Researcher: The target is a DUF982 domain-containing protein from Brucellaceae: MPFRGNKYQGTYAPEDLRVLQVAYNRCCAVLDRCPTTHEDKEILARAIIRTYVSGAHDPDKIAEIVAKLELARV

The starting antibody Fv, numbered sequentially along each chain, is: VH: EVQLQESGAELVRPGTSVKMSCKAAGYTFTDYVMGWVKQRPGHGLEWIGDILPENGVTNYNEKFKGKATLTADTSSSTAYMQLSSLTSEDSALYYCARGLDDTTRYYGYWGQGTLVTVSA VL: DIVMTQSPASLSASVGETVTITCRASENIYNQLTWYQQKQGKSPQLLVYNANNLAEGVPSRFSGSGSGTQFSLKINSLQPEDFGSYYCQHYGSSLRTFGTGTKLEIK

Co-folded model of the target and the binder:
């Protein structure tokens, strides 16, 4: 799971990490991807994070935004 | 090398609007948050808001909602800030700043600033 | 809304001295604190992130410490190039709040 490394634990409060994890899992579900094994999991996680830090905090909204952009790239 | 080049100084009248730019180079413009910061002499630094260019998501300081509008043009790698209904309180130096990396919430790179002077 | 208060507001010191600047948050901000240095007429520059990590290229005479509500920036063996203003910044989920600033003058 992407949000468990030392990089994130020191940078984000526990509530932030919970929102990010929910958003990531929901985005993977929309994209029909395995959240732990997909080759682009880190790229997707970074997209989730930067959407969060720029102002979107509802995990469903974040997942929708990121999934839409990811589907448009493919 | 990351470069942020802001537009030139502005002398404007009260009640009008001004739009300034921040042209980015040396990185993938879409993937990094761009923030905007106000500095008045003797008042320190004040955060205005952030934008993520890839999706247009913004986050504003409540004090600047309705005052500042952040936009980005991905084809030109340029972020914009528009200030509306200008008053003398808006006379300041305005910086654009990019996150240290694509997931950080603090600024690693800063433009040189755009001076705005609001004068009757 | 988080208030970030720095002390002292201004400070004079001689080259070679050790100085400490403090930043107090009105509520727990964990380690979500950054220090910036702004030299006269220049843009701010990142100095310390996550309370105690030096940014790349920052001399080891700078160190950050603290967590929760009390934070410090320490400058050992002050150099002429260290004068200017120092700002702490909290970065939360929604807000970016700068401290009130500390002006460091070299005697």
């Amino acid at each position: 799971m992407p949000f468990r490394g030392n990089k994130y634990q020191g940078t984000y409060a526990p509530e932030d990490l919970r929102v990010l994890q929910v958003a990531y899992n929901r985005c993977c579900a929309v994209l029909d991807r395995c959240p732990t094994t997909h080759e682009d999991k880190e790229i997707l996680a970074r997209a989730i994070i930067r959407t969060y830090v720029s102002g979107a905090h509802d995990p469903d909204k974040i997942a929708e935004i990121v999934a839409k952009l990811e589907l448009a790239r493919v | 090398e990351v470069q942020l080049q802001e537009s030139g100084a502005e002398l404007v009248r009260p009640g009008t609007s001004v739009k300034m730019s921040c042209k980015a180079a040396g990185y993938t413009f879409t993937d990094y948050v761009m923030g905007w910061v106000k500095q008045r002499p003797g008042h320190g630094l004040e955060w205005i808001g952030d934008i993520l260019p890839e999706n247009g998501v913004t986050n504003y300081n409540e004090k600047f909602k309705g005052k500042a509008t952040l936009t980005a043009d991905t084809s030109s790698s340029t972020a914009y800030m528009q200030l509306s209904s200008l008053t003398s309180e808006d006379s300041a130096l305005y910086y654009c700043a990019r996150g240290l990396d694509d997931t950080t919430r603090y600024y690693g790179y800063w433009g040189q600033g755009t001076l705005v002077t609001v004068s009757a | 809304d988080i208030v970030m208060t720095q002390s002292p507001a201004s400070l004079s010191a001689s080259v070679g001295e050790t100085v400490t600047i403090t930043c107090r948050a009105s509520e727990n901000i964990y380690n979500q604190l950054t220090w910036y240095q702004q030299k006269q007429g220049k843009s701010p520059q990142l100095l310390v992130y996550n309370a105690n990590n030096l940014a790349e290229g920052v001399p080891s005479r700078f160190s950050g410490s603290g967590s929760g509500t009390q934070f410090s920036l320490k400058i050992n063996s002050l150099q002429p190039e260290d004068f200017g203003s120092y700002y702490c910044q909290h970065y939360g989920s929604s807000l970016r709040t700068f401290g009130t600033g500390t002006k460091l003058e070299i005697k």

Modeller: All structures and effects on binding here come from prediction, not from laboratory measurement.

Researcher: What does VH Leu52Val + VL Arg96Leu do?

Modeller: Computed binding goes down sharply. VH Leu52 rests against target Arg50 and Ser54, and VL Arg96 hydrogen-bonds to the backbone of target Val53. Valine has less reach and leucine's side chain cannot hydrogen-bond, so either change could matter. The variant has no reliable placement on the target.

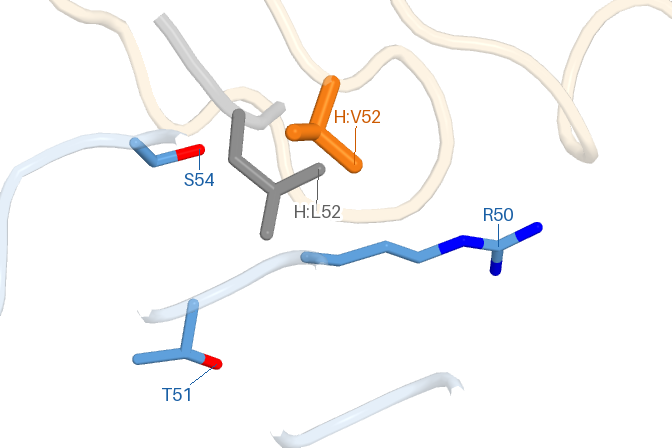
VH Leu52Val near target Arg50, Thr51 and Ser54, with the old side chain gray, the new one orange and the target blue. The close-ups each come from a single predicted structure, whose polar contacts are dashed; only those that persist from model to model count as bonds in the text.

Researcher: And VH Asp102Val + VL Tyr30Gly?

Modeller: That scores far below the starting design, with an uncertain binding position. VH Asp102 forms salt bridges with target Arg46 and Arg50, while VL Tyr30 lies against target Ala13 and Pro14. The round removes both a charge and a ring, so their costs cannot be separated.

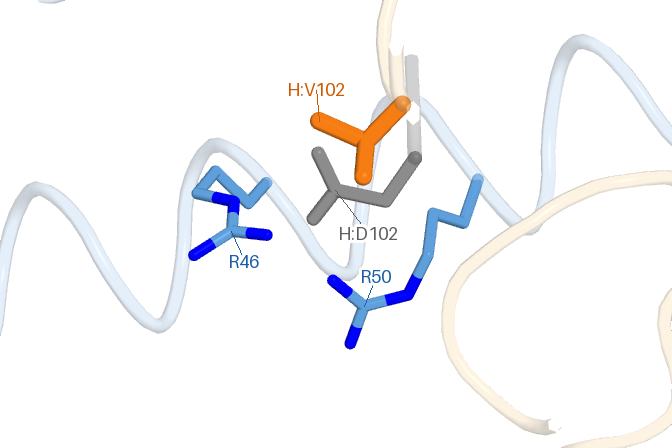
VH Asp102Val with target Arg46 and Arg50.

Researcher: How does VL Gln32Lys + VL Ser94Gly fare?

Modeller: Predicted binding is greatly reduced. VL Gln32 only grazes target Thr11, Tyr12, Ala13 and Asp16, and VL Ser94 brushes target His57. Such light contacts do not explain the drop, and the new complex is too uncertain to interpret.

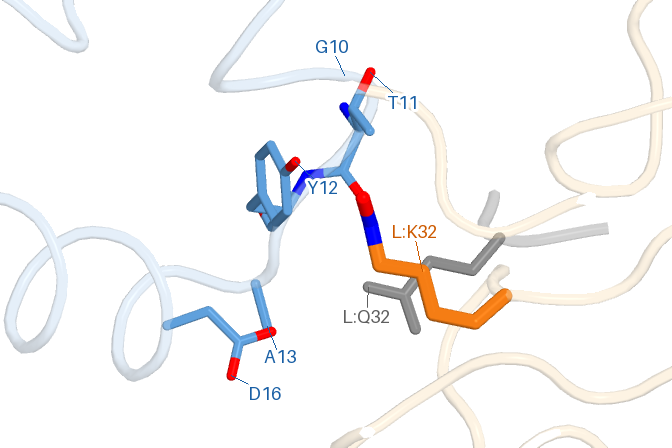
VL Gln32Lys beside target Gly10 to Ala13 and Asp16.

Researcher: What about VH Asp102Ile alone?

Modeller: It is expected to hurt, and no dependable arrangement emerges. Isoleucine cannot replace the salt bridges to target Arg46 and Arg50, which suggests that this positively charged patch needs a complementary charge.

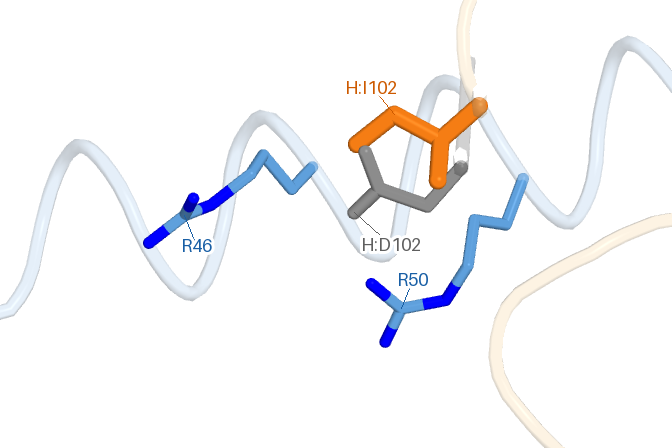
VH Asp102Ile facing target Arg46 and Arg50.

Researcher: Next is VH Glu54Val + VH Val57Ile.

Modeller: The pair is far inferior by the score, and its docking is unresolved. VH Glu54 makes a salt bridge with target Arg50 and touches Leu69. VH Val57 sits against target Ser54, Gly55 and Ala56. Lost charge or added bulk could be responsible.

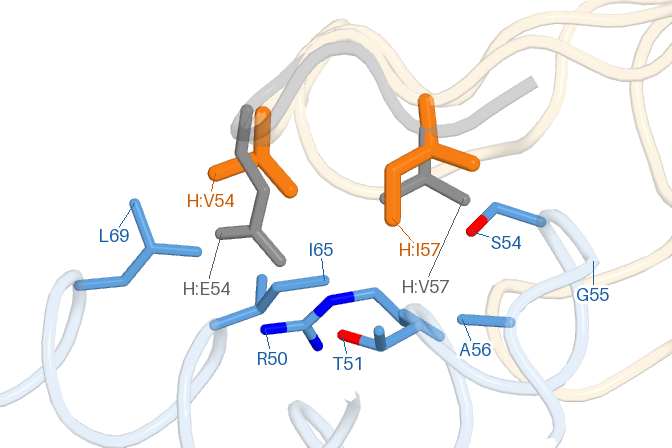
VH Glu54Val + VH Val57Ile near target Arg50, Ser54, Gly55, Ala56 and Leu69.

Researcher: What happens with VH Asn59Pro + VH Gly99Leu?

Modeller: Computed binding goes up, making this the baseline. VH Asn59 had a backbone hydrogen bond with target Ser54 and touched Gly55, whereas proline simply leans on Ser54. VH Leu99 just reaches target Val53, where glycine had no stable contact.

Elsewhere, VH Asn55 gains a hydrogen bond to target Ser54, and VH Asp101 a salt bridge to target Arg46. Target Arg50 gains close contact with VH Asp102, but loses it with VH Glu54 and parts from VH Asp31. Both new residues restrict the backbone more, so they may steady the loops.

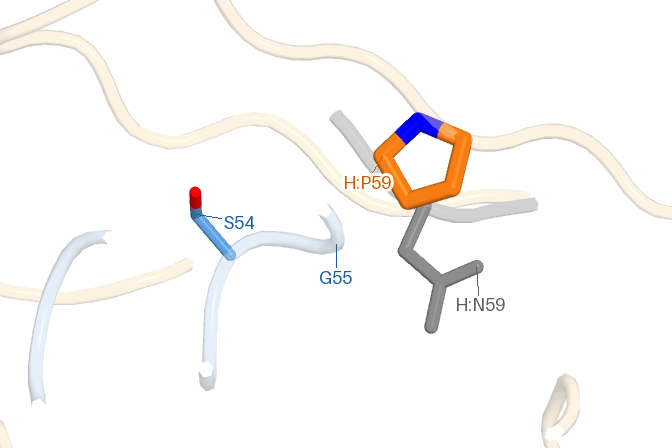
VH Asn59Pro beside target Ser54 and Gly55.

Researcher: From there, what does VH Asp101Glu do?

Modeller: Predicted binding is improved, and the change joins the baseline. Yet the longer side chain gives up the salt bridge to target Arg46 and finds no lasting partner. VH Asp31 regains contact with target Arg50, but the contacts do not clearly explain the gain.

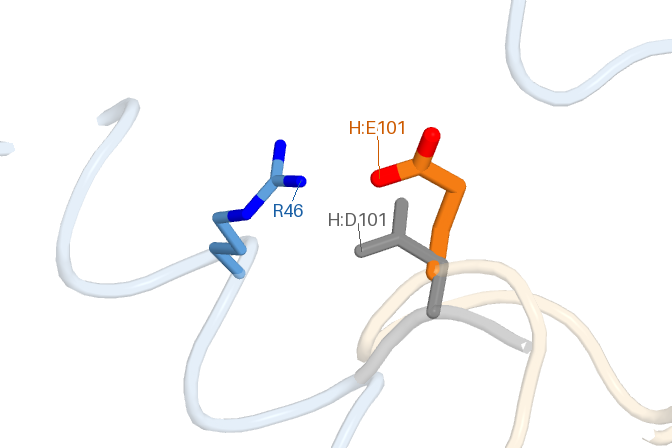
VH Asp101Glu with target Arg46.

Researcher: And the reversal VH Leu99Gly?

Modeller: It scores far below the baseline. Only a faint touch on target Val53 disappears, so leucine may work mainly by supporting the third VH loop. This round isolates its value, though not that of VH Pro59.

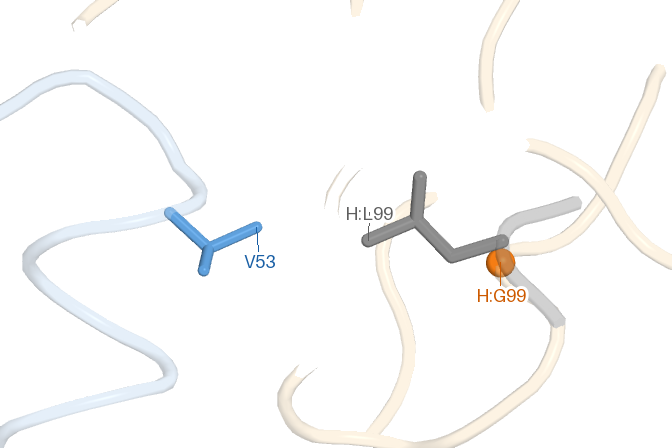
VH Leu99Gly near target Val53.

Researcher: What about VH Asp31Pro + VH Thr103Asn + VL Ser93Tyr?

Modeller: Together they are expected to hurt badly. VH Pro31 still touches target Arg50. VH Asn103 keeps threonine's backbone hydrogen bond to target Tyr12 and its contact with Ile49, but loses Arg46. VL Tyr93 lies against target His57 without serine's backbone hydrogen bond. VH Val33 also leaves target Val53, and VH Asn55 loses its bond to target Ser54. No single change can be blamed.

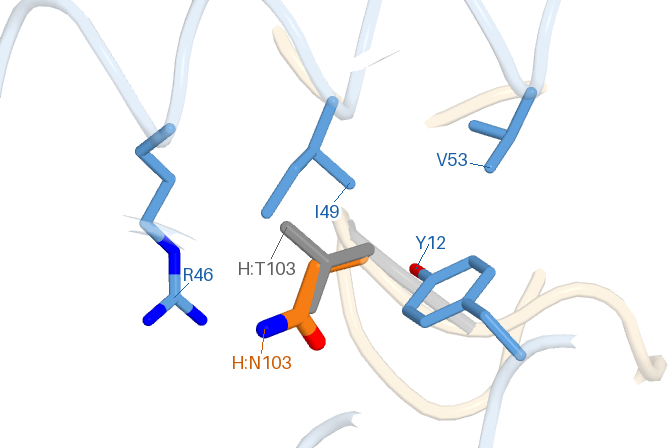
VH Thr103Asn among target Tyr12, Arg46, Ile49 and Val53.

Researcher: How does VH Val57Tyr compare?

Modeller: It is inferior by the score. Tyrosine keeps valine's contacts with target Ser54 and Gly55 and adds Ala56, but VH Asn55 loses its hydrogen bond to target Ser54. The ring may gain surface at the expense of its neighbour's fit.

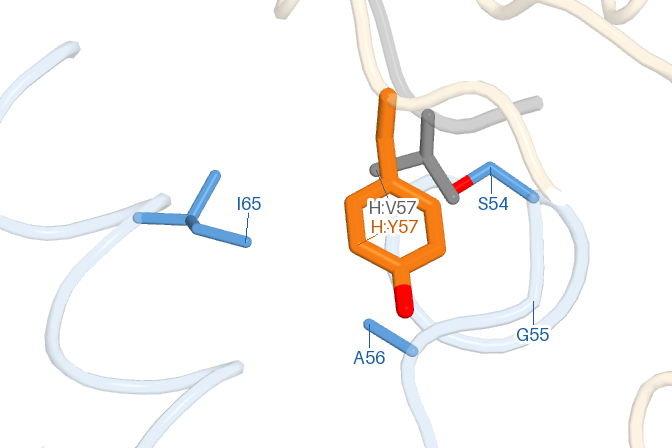
VH Val57Tyr against target Ser54, Gly55 and Ala56.

Researcher: What does VH Asp102Asn give?

Modeller: Computed binding goes down steeply. Asparagine hydrogen-bonds to target Arg46 and still touches Arg50, but both salt bridges vanish, and VH Thr103 loses contact with target Arg46. Since the shape is nearly the same, the negative charge is probably what matters, consistent with the valine and isoleucine rounds.

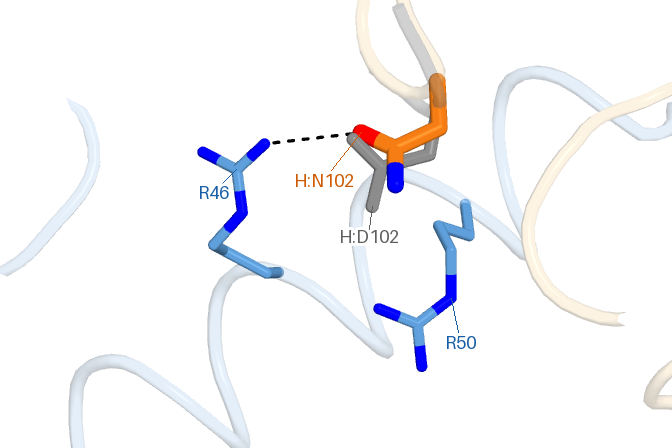
VH Asp102Asn with target Arg46 and Arg50.

Researcher: And VL Arg96Lys?

Modeller: Predicted binding is essentially unchanged, so the baseline keeps arginine. In this background neither side chain holds a consistent target contact. VL Ser93 loses its backbone hydrogen bond to target His57, with no evident cost.

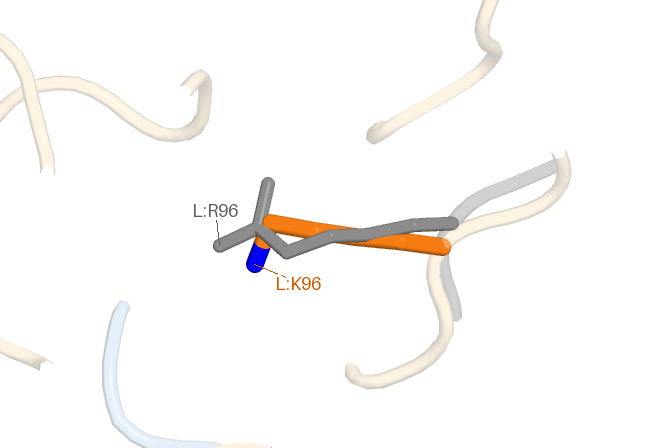
VL Arg96Lys, with no target residue close enough to be drawn.

Researcher: What about VH Val57Asp?

Modeller: That scores far below the baseline, and the complex cannot be placed with confidence. Valine covers target Ser54 and Gly55, which offer no positive charge to compensate an aspartate. Taken with the tyrosine and isoleucine rounds, this suggests a preference for a small nonpolar side chain.

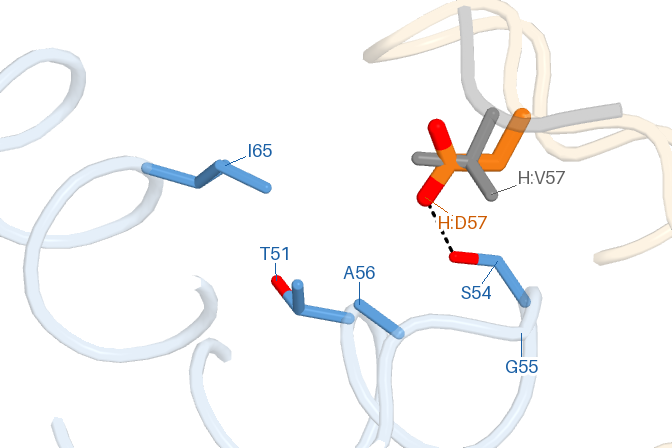
VH Val57Asp near target Ser54, Gly55 and Ala56.

Researcher: How does VH Asp31Gln + VH Arg105Met + VL Tyr91Asn do?

Modeller: It is superior by the score and becomes the baseline. VH Gln31 maintains contact with target Arg50. VH Met105 gives up arginine's salt bridge to target Asp16, but keeps Tyr12 and Val53 and adds Tyr52, a cluster that plausibly suits a flexible nonpolar side chain. VL Asn91 drops tyrosine's slight contact with target Thr11.

Nearby, VL Gln32 trades its hydrogen bond to target Asp16 for one to the Thr11 backbone and settles against Tyr12. VL Ser93 gains contact with target Tyr52. The credit belongs to the three changes as a set.

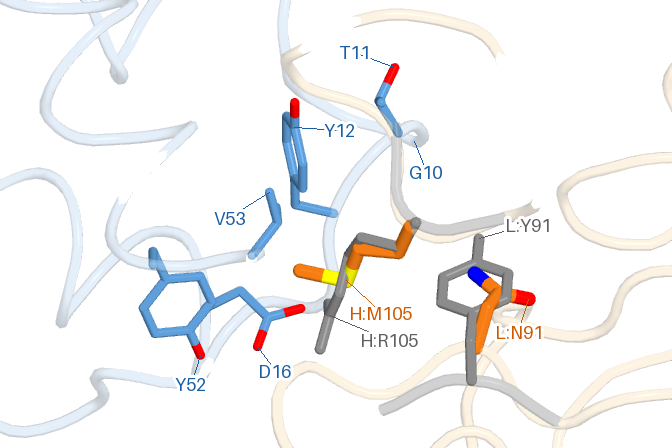
VH Arg105Met + VL Tyr91Asn near target Thr11, Tyr12, Asp16, Tyr52 and Val53.

Researcher: And VH Thr103Asn + VL Asn31Ser?

Modeller: Predicted binding is strongly reduced. VH Asn103 again keeps target Tyr12 and Ile49 but loses Arg46. The shorter VL Ser31 only skims target Gly10, losing asparagine's hydrogen bond to its backbone.

VH Met105 shifts from target Tyr52 to Thr11, VL Gln32 returns from target Tyr12 to Asp16, and VL Tyr30 leaves target Glu15. Added contact between VH Asp102 and target Arg46 apparently does not compensate. VH Thr103Asn is suspect, but never appears alone.

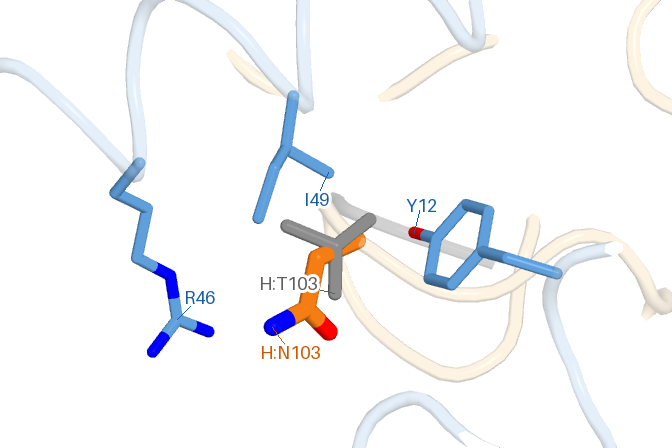
VH Thr103Asn beside target Tyr12, Arg46 and Ile49.

Researcher: Which design is best overall?

Modeller: The one carrying VH Asp31Gln + VH Asn59Pro + VH Gly99Leu + VH Asp101Glu + VH Arg105Met + VL Tyr91Asn. It scores far above the start, with a confidently predicted interface.

Its sequence is: VH: EVQLQESGAELVRPGTSVKMSCKAAGYTFTQYVMGWVKQRPGHGLEWIGDILPENGVTPYNEKFKGKATLTADTSSSTAYMQLSSLTSEDSALYYCARLLEDTTMYYGYWGQGTLVTVSA VL: DIVMTQSPASLSASVGETVTITCRASENIYNQLTWYQQKQGKSPQLLVYNANNLAEGVPSRFSGSGSGTQFSLKINSLQPEDFGSYYCQHNGSSLRTFGTGTKLEIK

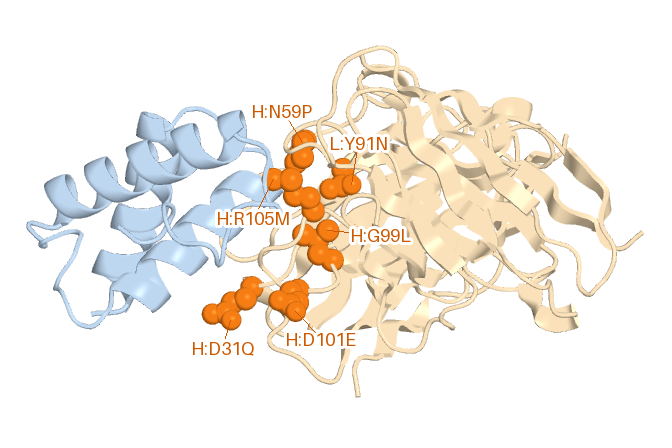
The whole final complex, with the target pale blue, the binder pale orange and side chains that differ from the start as orange spheres.

Researcher: So what does this target want from a binder?

Modeller: The predictions favor negative charge facing target Arg46 and Arg50, above all from VH Asp102, with VH Glu54 also pairing with Arg50. Around target Ser54 and Gly55 they favor compact nonpolar contacts from VH Val33, Leu52, Val57 and Pro59, alongside a hydrogen bond from VH Asn55. Within the third VH loop, they prefer leucine to glycine at 99 and glutamate to aspartate at 101, although neither makes much target contact.

Other preferences rest on combined changes and are less certain. VH Met105 fits against target Tyr12, Tyr52 and Val53, and VH Thr103 links target Tyr12 with Arg46 and Ile49. VL Tyr30 covers target Ala13 to Glu15, while the amides of VL Asn31 and Gln32 bond to the backbone of target Gly10 and Thr11. The small, polar VL Ser93 bonds to target His57.

The predictions argue against neutralizing VH Asp102, putting a large ring or a negative charge at VH 57, or returning VH 99 to glycine. They do not favor every salt bridge, since two of the improving rounds give one up.